# Mutating a nanobody against a bacterial methyltransferase

The target is a bacterial type 11 methyltransferase: MFGNSLYKDKDKSYFDHSRKELLKYVPEKIKKVLDVGCASGNFGKMLKEFYDCEVWGVEPDTLSAGIAGTKIDHVINSFFGPDIKIHSVNKFDCIFFNDVLEHLPHPEEALKLASNYLETNGCIVASIPNIRYYPVILSLLRYKDFKYSDAGVMDKTHLRFFTKKSIIRLFEDCNFKVETIEGINKHTYKYLEIANLLSFNNLEDMRYPQFAVVATKI

The starting binder is a 120-residue nanobody, numbered sequentially rather than by an antibody scheme: DVQLVESGGGLVQAGGSLGLSCAASGTLYRNNLMGWYRQAPGKQREMVATSSRNGYIDYADSAKGRFTISRDNAKNTVYLQMNSLKPEDTAVYYCNYESVRPGEPLADYWGQGTQVTVSS

In silico complex, binder last:
Amino acid sequence: MFGNSLYKDKDKSYFDHSRKELLKYVPEKIKKVLDVGCASGNFGKMLKEFYDCEVWGVEPDTLSAGIAGTKIDHVINSFFGPDIKIHSVNKFDCIFFNDVLEHLPHPEEALKLASNYLETNGCIVASIPNIRYYPVILSLLRYKDFKYSDAGVMDKTHLRFFTKKSIIRLFEDCNFKVETIEGINKHTYKYLEIANLLSFNNLEDMRYPQFAVVATKI
Amino acid sequence: DVQLVESGGGLVQAGGSLGLSCAASGTLYRNNLMGWYRQAPGKQREMVATSSRNGYIDYADSAKGRFTISRDNAKNTVYLQMNSLKPEDTAVYYCNYESVRPGEPLADYWGQGTQVTVSS
């Protein structure tokens, strides 16, 4: 039941596929950006629609990388790791980790690598699932169950699970200053709204399936 | 606020041409996307063509080769030249303006629409 609800919410939103809600966190004047885990290039294409920018992508899936090559300026068909084929002269105003860090056994290594490719005053923008999201917590508390699915916060391909606090810690431990961290894609649940009110908003974070993060290098 | 004023619709014979224009005014932002969408009776609104401020252009497959979008940034006006019109192009055509600025959600504005009718 809860798995269907989470999946259904994703299917209802055209913007979830393009991630237009993340544009709020993009700097106004970007010229060169890197999209780690660019998939078929839809986010990068959207960036080109709104900004005058050069878009690079990294994508390990060969088919998706090929499709992305028809949409963005440069695509590297590989994992984002120490052997990445990006010449060190290339620096980026913004590096995106949209729904990527949770799939990595060592997200800190990806962040440290990314710091080598940031321009002076460049930033990282990331979207990261929230393990405290109400349906997940409700499943644990009411049904004593932790059910993986094909999508959402409990996606079976996720290797790391985060709270707002642990996201901040991850970035700070990698020598980033977190400039912004906000819940995104808010959902309303009757009993959560009542419990949140009665707790003086101590459960506000549970409304959000994801956090958006903007971080700069220290 | 953004105001959008469309013009140029009407009735045309199959194989004919029409030009649409849309002028934007009000609080405009540098990072914006303007475009044309259409909605035929009983169908969902669909993208026809979009143009960014810096010249990035996208067309729906149904428009490629027949329609040309252009943009005058000084007048904040977008144009759609429609050639080789077919009866299936009959729809209300809407101007769209989207803009982004740091710290704010995407702003999204629509015109009132202009009717295009293509007779067989």
């Amino acid at each position: 039941m809860f798995g269907n609800s989470l999946y259904k919410d994703k299917d209802k939103s055209y913007f979830d596929h393009s991630r237009k809600e993340l544009l709020k966190y993009v700097p106004e004047k970007i010229k060169k950006v890197l999209d780690v885990g660019c998939a078929s290039g839809n986010f990068g294409k959207m960036l080109k629609e709104f900004y005058d920018c050069e878009v690079w992508g990294v994508e390990p899936d060969t088919l998706s990388a090929g499709i992305a090559g028809t949409k963005i300026d440069h695509v590297i068909n590989s994992f984002f790791g120490p052997d990445i084929k990006i010449h060190s002269v290339n620096k980026f105003d913004c590096i995106f980790f949209n729904d990527v860090l949770e799939h990595l056994p060592h997200p800190e290594e990806a962040l440290k690598l990314a710091s080598n490719y940031l321009e002076t005053n460049g930033c990282i923008v990331a979207s990261i699932p929230n393990i405290r999201y109400y349906p997940v917590i409700l499943s644990l508390l009411r049904y004593k169950d932790f059910k993986y699915s094909d999508a959402g916060v409990m996606d079976k391909t996720h290797l790391r699970f985060f709270t707002k606090k642990s996201i901040i810690r991850l970035f700070e431990d990698c020598n980033f200053k977190v400039e912004t961290i906000e819940g995104i894609n808010k959902h309303t649940y009757k009993y959560l709204e009542i419990a949140n009110l009665l707790s003086f908003n101590n459960l506000e974070d549970m409304r959000y399936p994801q956090f958006a993060v903007v971080a700069t290098k220290i | 606020d953004v105001q959008l004023v469309e013009s140029g619709g009407g009735l045309v014979q199959a194989g004919g041409s029409l030009g649409l224009s849309c002028a934007a005014s009000g609080t405009l932002y540098r990072n914006n996307l303007m475009g044309w969408y259409r909605q035929a009776p009983g169908k969902q609104r669909e993208m026809v063509a979009t143009s960014s401020r810096n010249g990035y252009i996208d067309y729906a497959d149904s428009a490629k080769g027949r329609f040309t979008i252009s943009r005058d940034n000084a007048k904040n006006t977008v144009y759609l030249q429609m050639n080789s019109l077919k009866p299936e192009d009959t729809a209300v055509y809407y101007c769209n303006y989207e803009s982004v600025r740091p710290g704010e959600p995407l702003a999204d504005y629509w015109g009132q629409g202009t009717q295009v009718t293509v007779s067989s």

The site combines the target's helical residues K20, L23, K24, K45, K48, E49, F50 and Y51 with its loop residues E28 and D52. Among these charges, L23, F50 and Y51 offer a hydrophobic patch, on which the binder's V100 rests. Each candidate is built from and compared with the template, the best design so far. All structures and outcomes here are computed predictions, untested by experiment.

## 1. E98→L

In the binder's CDR3, E98 forms a salt bridge with target K20 and lies against target F50. The interaction made by the E98→L variant is predicted to lose much of its strength, and the template stays. No reliable binding geometry emerges. Leucine probably gives up the charge pairing without supplying anything in its place.

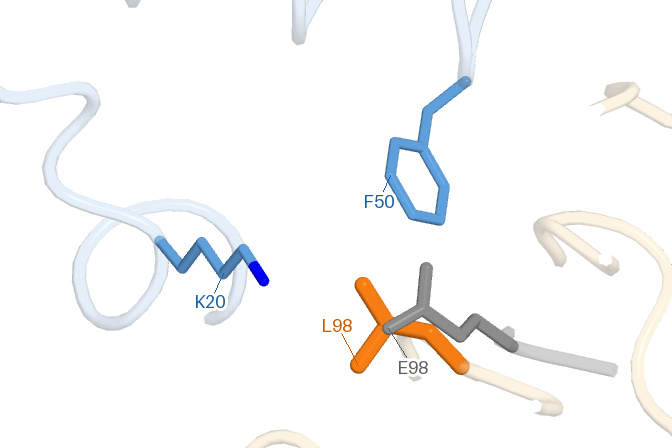
E98→L beside target K20 and F50, with the old side chain gray, the new one orange and target residues blue. Each close-up shows one of several predicted models, with close polar atoms joined by dashes; the description keeps to bonds found in a majority of the models.

## 2. G103→Y

G103, also in CDR3, makes a backbone-to-backbone hydrogen bond with target K24. The takeaway for G103→Y is that predicted binding holds roughly steady, so the template keeps glycine. Tyrosine preserves the backbone bond, touches target Y25 and T180, and hydrogen-bonds to the latter. There is evidently room for a ring, but extra contacts need not bring a gain.

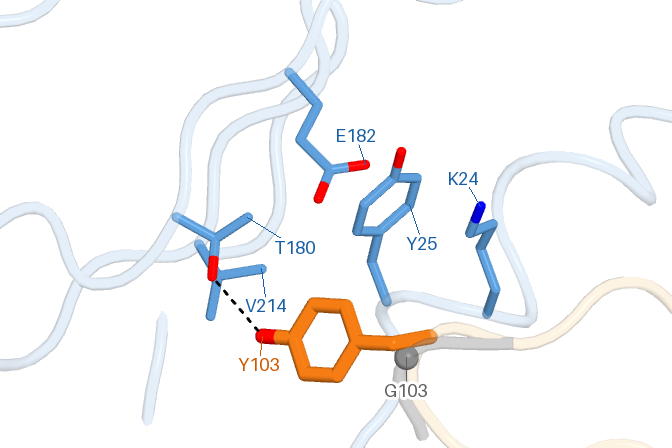
G103→Y with target K24, Y25 and T180.

## 3. N31→R and E104→Q

N31 in CDR1 hydrogen-bonds to the backbone of target E28 and rests on target Y51, while E104 in CDR3 only grazes target K24. The expectation is that N31→R with E104→Q strengthens binding, and this candidate becomes the template.

R31 keeps both contacts and adds a salt bridge to E28 and a hydrogen bond to the target's F50 backbone. Binder R30 also pairs with E28. Binder S52 and N54 gain bonds to the target backbone at E49 and K48, respectively, although N54 leaves target D52. Since Q104 remains peripheral, arginine is the likelier contributor, but the pair does not separate them.

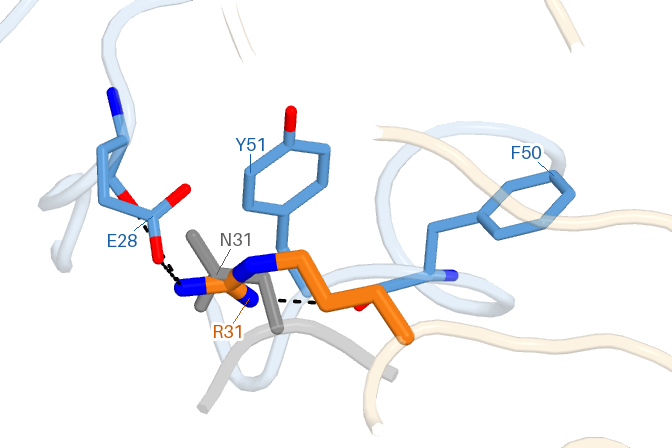
N31→R with target E28, F50 and Y51.

## 4. L33→I

L33 in CDR1 sits against target E49 and F50. Against the template, the L33→I variant wins on predicted affinity and is carried forward. Isoleucine touches the same residues, while binder D58 loses some packing against target K45. Branching nearer the backbone may improve the fit, though the contacts alone do not explain the gain.

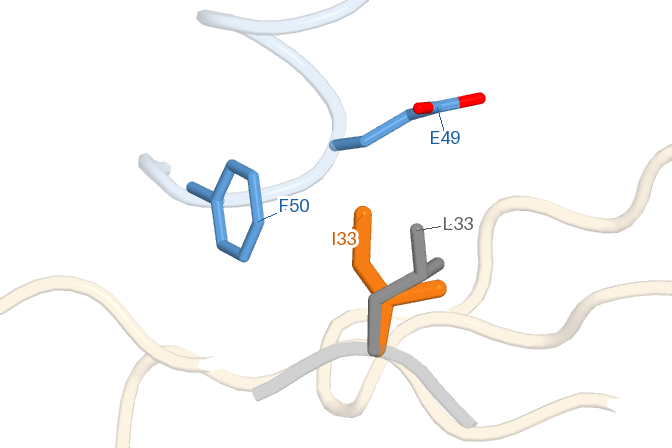
L33→I with target E49 and F50.

## 5. D58→L and L106→M

D58 in CDR2 forms a salt bridge with target K45 but lies near the like charge of target E49. L106 in CDR3 leans on target K20 and F50. Carrying D58→L and L106→M, the binder forms a modelled interaction far weaker than the template's, and neither mutation is kept.

L58 scarcely reaches K45, and M106 trades K20 for target L23. The salt bridge from binder R30 to target E28 also disappears, as do hydrogen bonds from binder Y29 and Y56 to target E28 and K48. Leucine plausibly suits its charged neighbours poorly, but either mutation could be responsible.

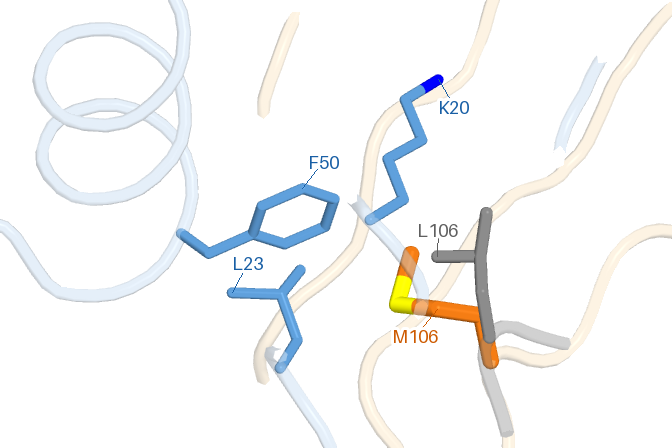
L106→M with target K20, L23 and F50, the old binder superimposed on the new pose.

## 6. L106→G

L106→G removes the CDR3 side chain that covers target K20 and F50. Following this mutation, the binder is predicted to bind much more weakly, so leucine stays. The complex has no dependable arrangement. Glycine probably both uncovers hydrophobic surface and loosens the loop.

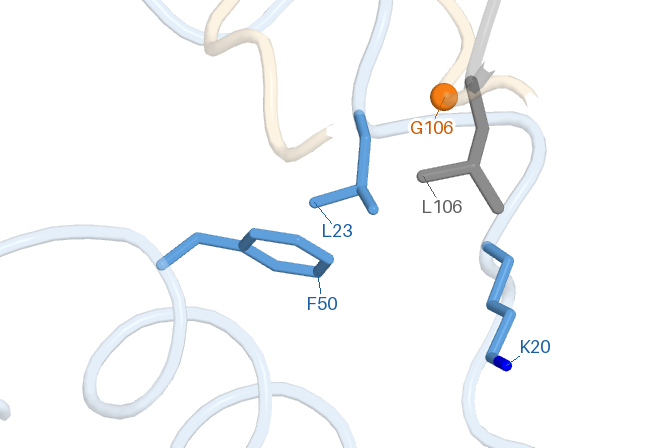
L106→G overlaid on the earlier design's pose, with target K20, L23 and F50.

## 7. I33→F, S99→V and G103→Y

Binder I33 contacts target E49 and F50, S99 in CDR3 brushes F50, and G103 bonds to the backbone of target K24. With I33→F, S99→V and G103→Y, the computed interaction loses a great deal of strength, and the template stands. The binder cannot be placed with confidence. Because Y103 is tolerated alone in an earlier template, suspicion falls on crowding by F33 or a loop distorted by V99.

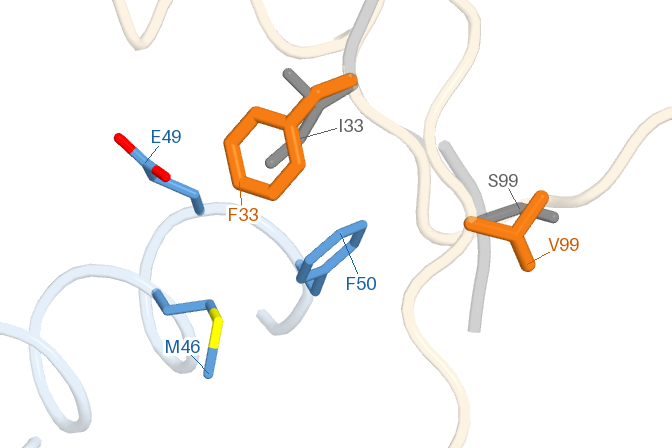
I33→F and S99→V overlaid on the earlier design's pose, with target M46, E49 and F50.

## 8. D58→N, Q104→E and D108→E

Binder D58 pairs with target K45 close to the acidic target E49. In CDR3, Q104 skims target K24 and D108 has no lasting contact. The takeaway for D58→N, Q104→E and D108→E is that predicted binding improves, and all three enter the template.

Neutral N58 hydrogen-bonds to both K45 and E49, turning a likely repulsion into a favorable contact. E104, now back to the starting residue, and E108 gain no contacts. Asparagine is therefore the most plausible cause, though it is not isolated.

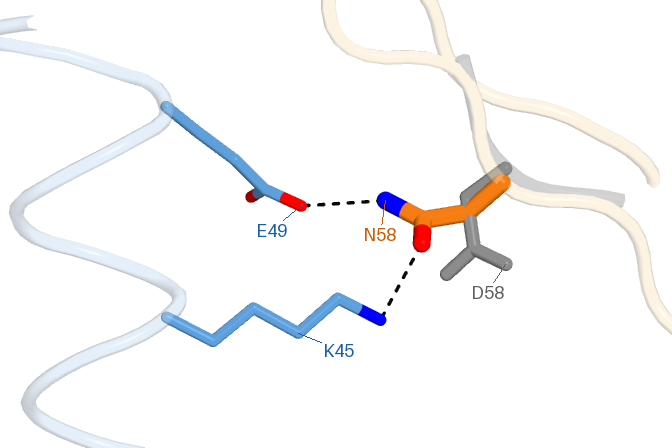
D58→N with target K45 and E49.

## 9. E104→A and P105→E

In CDR3, P105 rests on target K24, which E104 hardly reaches. Against the template, the variant with E104→A and P105→E loses on computed affinity and is set aside. E105 forms a salt bridge with K24, while A104 remains marginal. The new ion pair may not repay the loss of proline's packing and rigidity, although alanine could also contribute.

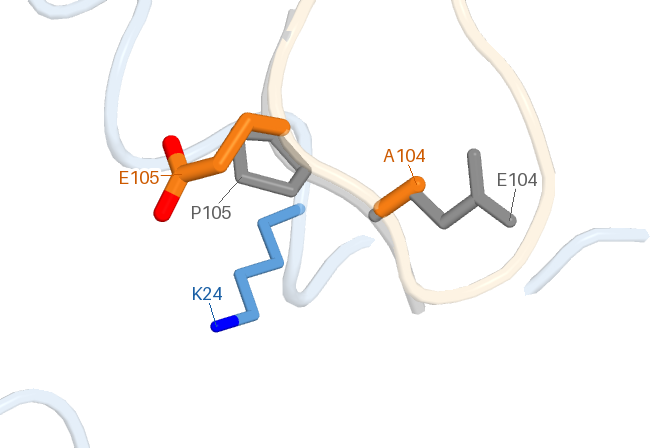
P105→E and E104→A with target K24.

## 10. E98→Y

Binder E98 still holds its salt bridge to target K20. Carrying E98→Y, the binder forms a predicted interaction that roughly matches the template's, and glutamate is retained.

Tyrosine lies against target F15 and F50. Binder I33 also reaches F15, while binder M47 and N58 engage target Y14. The salt bridge thus appears replaceable: tyrosine may compensate through new packing that the smaller leucine cannot provide.

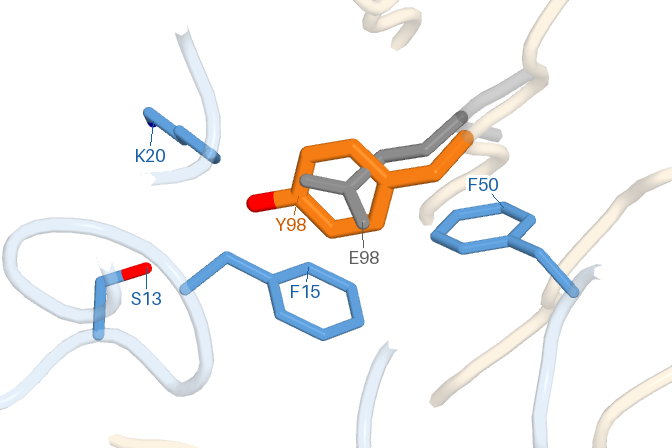
E98→Y with target S13, F15, K20 and F50.

## 11. N32→W, I33→V and Y56→W

In CDR1, N32 grazes target F50, and I33 meets both F50 and target E49. Y56 in CDR2 lies along target K48 and E49 and hydrogen-bonds to target D52. Together, N32→W, I33→V and Y56→W are expected to weaken binding, and none is adopted.

W32 makes only glancing contact, V33 no longer reaches E49, and W56 keeps its packing without the hydrogen bond. Binder N54 also loses D52. The shorter valine and the missing hydroxyl are both plausible costs.

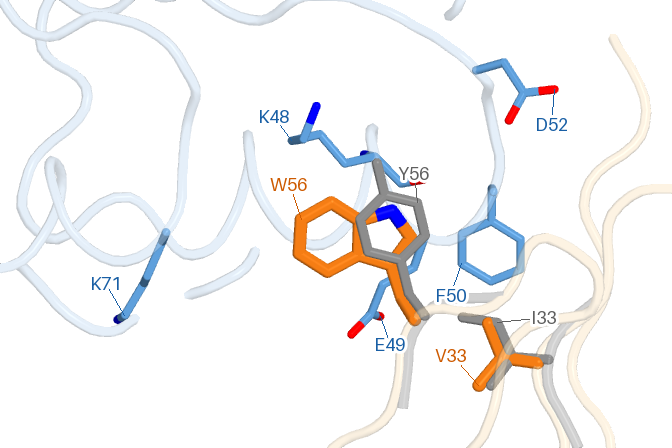
Y56→W and I33→V with target K48, E49, F50 and D52.

## 12. S52→T and N54→F

In CDR2, S52 touches target E49, while N54 hydrogen-bonds to the target backbone at K48 and E49 and rests on target D52. Following S52→T and N54→F, the modelled binder holds the target far more weakly, leaving the template unchanged.

T52 still touches E49 and F54 still meets D52, but the backbone bonds are gone. A phenyl ring cannot replace an amide's hydrogen bonding, which is the likeliest explanation, though threonine's bulk may matter too.

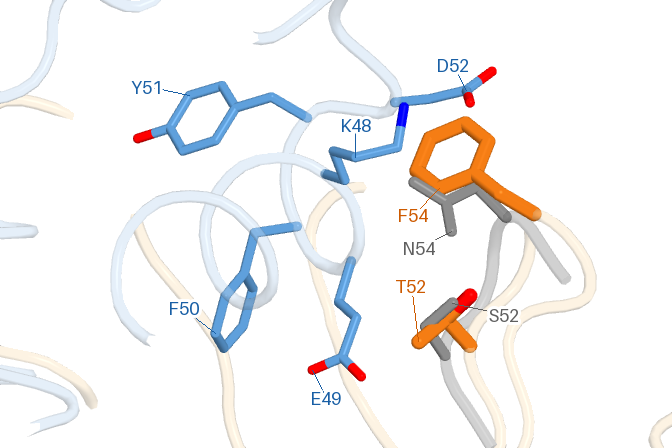
N54→F and S52→T with target K48, E49 and D52.

## 13. S99→A and P102→R

In CDR3, S99 lightly touches target F50 and P102 sits against target E28. The variant with S99→A and P102→R is predicted to lose much of the template's strength and is discarded.

The binder adopts a different pose, with A99 making no stable contact and R102 only skimming the target's G37, D99 and V100. Arginine does not pair with E28, perhaps because the original proline or serine is needed to shape the loop.

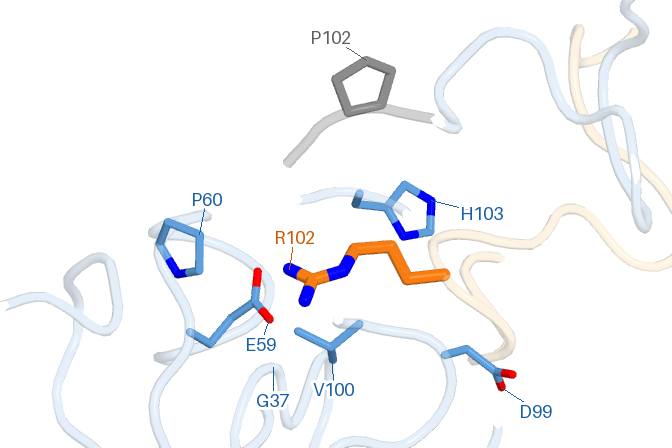
P102→R with target G37, D99 and V100, the old binder superimposed on the new pose.

## 14. Y56→N

Binder Y56 spans target K48 and E49 and hydrogen-bonds to target D52. The takeaway for Y56→N is that predicted binding deteriorates, so tyrosine remains.

N56 touches E49 and bonds to the K48 backbone, while binder N54 exchanges packing on D52 for hydrogen bonds to D52 and the target's Y51 backbone. These bonds apparently cannot replace a broad ring lying along the lysine and glutamate side chains.

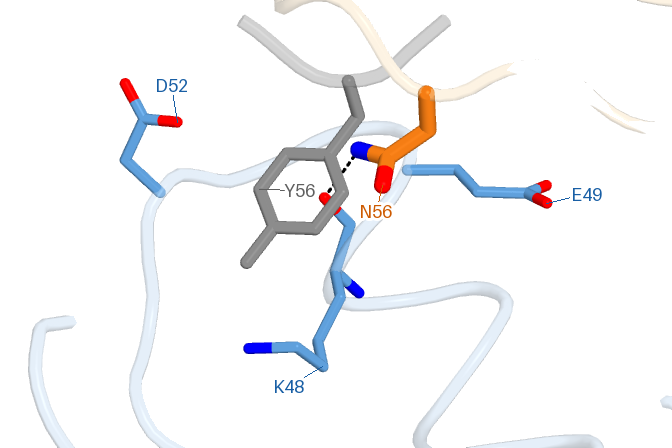
Y56→N with target K48, E49 and D52.

## 15. R31→H

Binder R31 engages target E28 through a salt bridge and a backbone hydrogen bond, and rests on target Y51. Against the template, the R31→H variant loses on predicted affinity and is dropped. Histidine bonds to the target backbone at E28 and F50 and contacts F50 and Y51, but forms no salt bridge. Being shorter and mostly neutral, it probably lacks the reach and charge that suit E28.

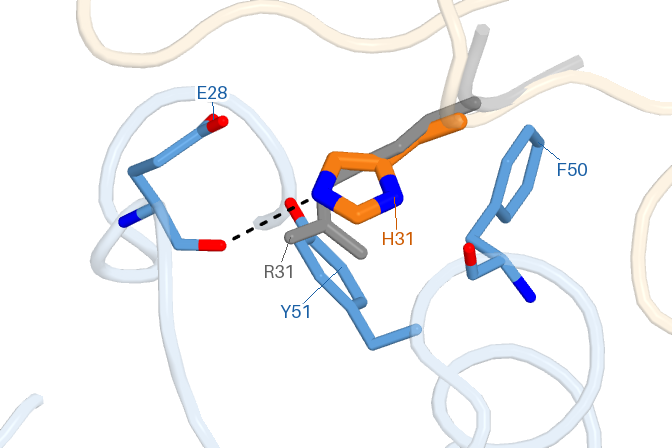
R31→H with target E28, F50 and Y51.

## 16. N58→D and P105→L

Binder N58 hydrogen-bonds to target K45 and E49, and binder P105 lies against target K24. Carrying N58→D and P105→L, the binder forms a computed interaction weaker than that of the template, which stays.

D58 regains its salt bridge to K45 but again places negative charge beside E49. L105 keeps the K24 contact. Renewed repulsion, a more flexible CDR3 or both could account for the loss.

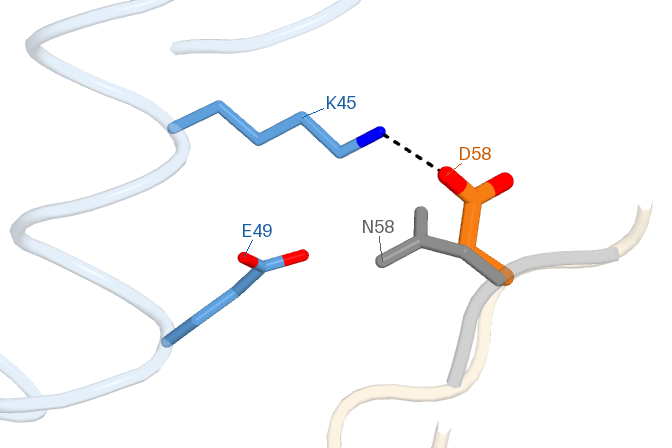
N58→D with target K45 and E49.

## 17. I33→L, N58→D and E104→R

Binder I33 contacts target E49 and F50, N58 bonds to target K45 and E49, and E104 brushes target K24. Following I33→L, N58→D and E104→R, the binder is expected to bind more weakly, and the candidate is not kept.

L33 and R104 have the same partners as their predecessors, while D58 again pairs with K45 close to E49. The result fits the earlier preference for isoleucine and the suspected cost of aspartate, without apportioning the loss.

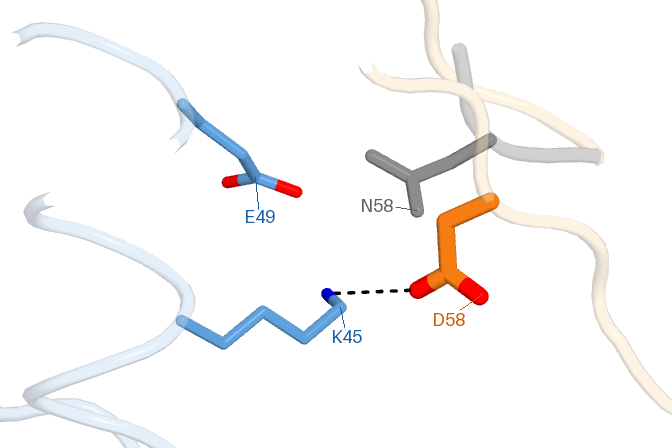
N58→D beside target K45 and E49.

## 18. R31→L

R31→L replaces the CDR1 arginine that bonds to target E28 and leans on target Y51. The mutation is predicted to weaken binding, so arginine stays. Leucine retains the Y51 contact but loses both the salt bridge and the backbone hydrogen bond. Together with histidine, it suggests that packing cannot substitute for positive charge here.

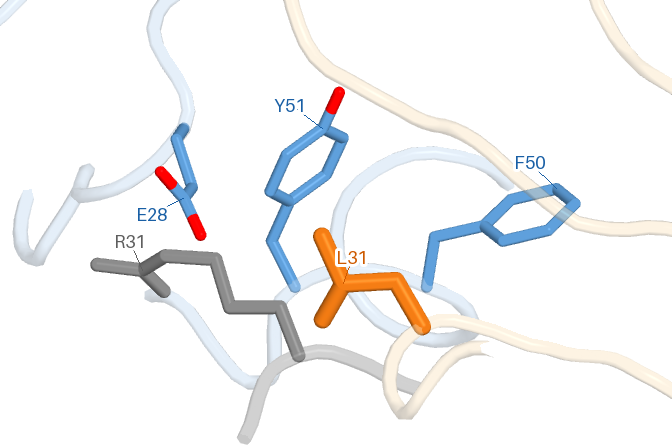
R31→L with target E28, F50 and Y51.

## The resulting design

The best design is candidate 8, predicted to bind far better than the starting nanobody, with a confidently modelled interface. It carries N31→R, L33→I, D58→N and D108→E.

Its sequence is: DVQLVESGGGLVQAGGSLGLSCAASGTLYRRNIMGWYRQAPGKQREMVATSSRNGYINYADSAKGRFTISRDNAKNTVYLQMNSLKPEDTAVYYCNYESVRPGEPLAEYWGQGTQVTVSS

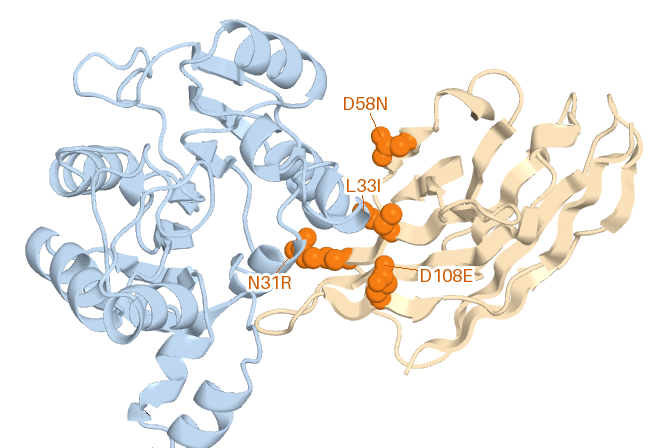
The final complex, with the target pale blue, the binder pale orange and side chains that differ from the start as orange spheres.

## What this target wants from a binder

The predictions favor hydrophobic cover around target F50 from binder I33, V100 and L106. Isoleucine outperforms leucine at 33, removing the side chain at 106 is very costly, and V100 is never varied. Binder position 98 accepts glutamate, which pairs with target K20, or tyrosine, which finds other packing, but not leucine.

Around this core, they favor matched polar groups. Target E28 is best served by arginine at binder position 31, alongside Y29 and R30. In CDR2, the preferred residues are tyrosine at 56 and, judging from combined mutations, asparagine at 54 for the target backbone and at 58 for target K45 and E49.

The predictions argue against an acid at binder position 58, phenylalanine at 33 or 54, and replacing the CDR3 prolines at 102 and 105, although each of these warnings rests on candidates with several mutations.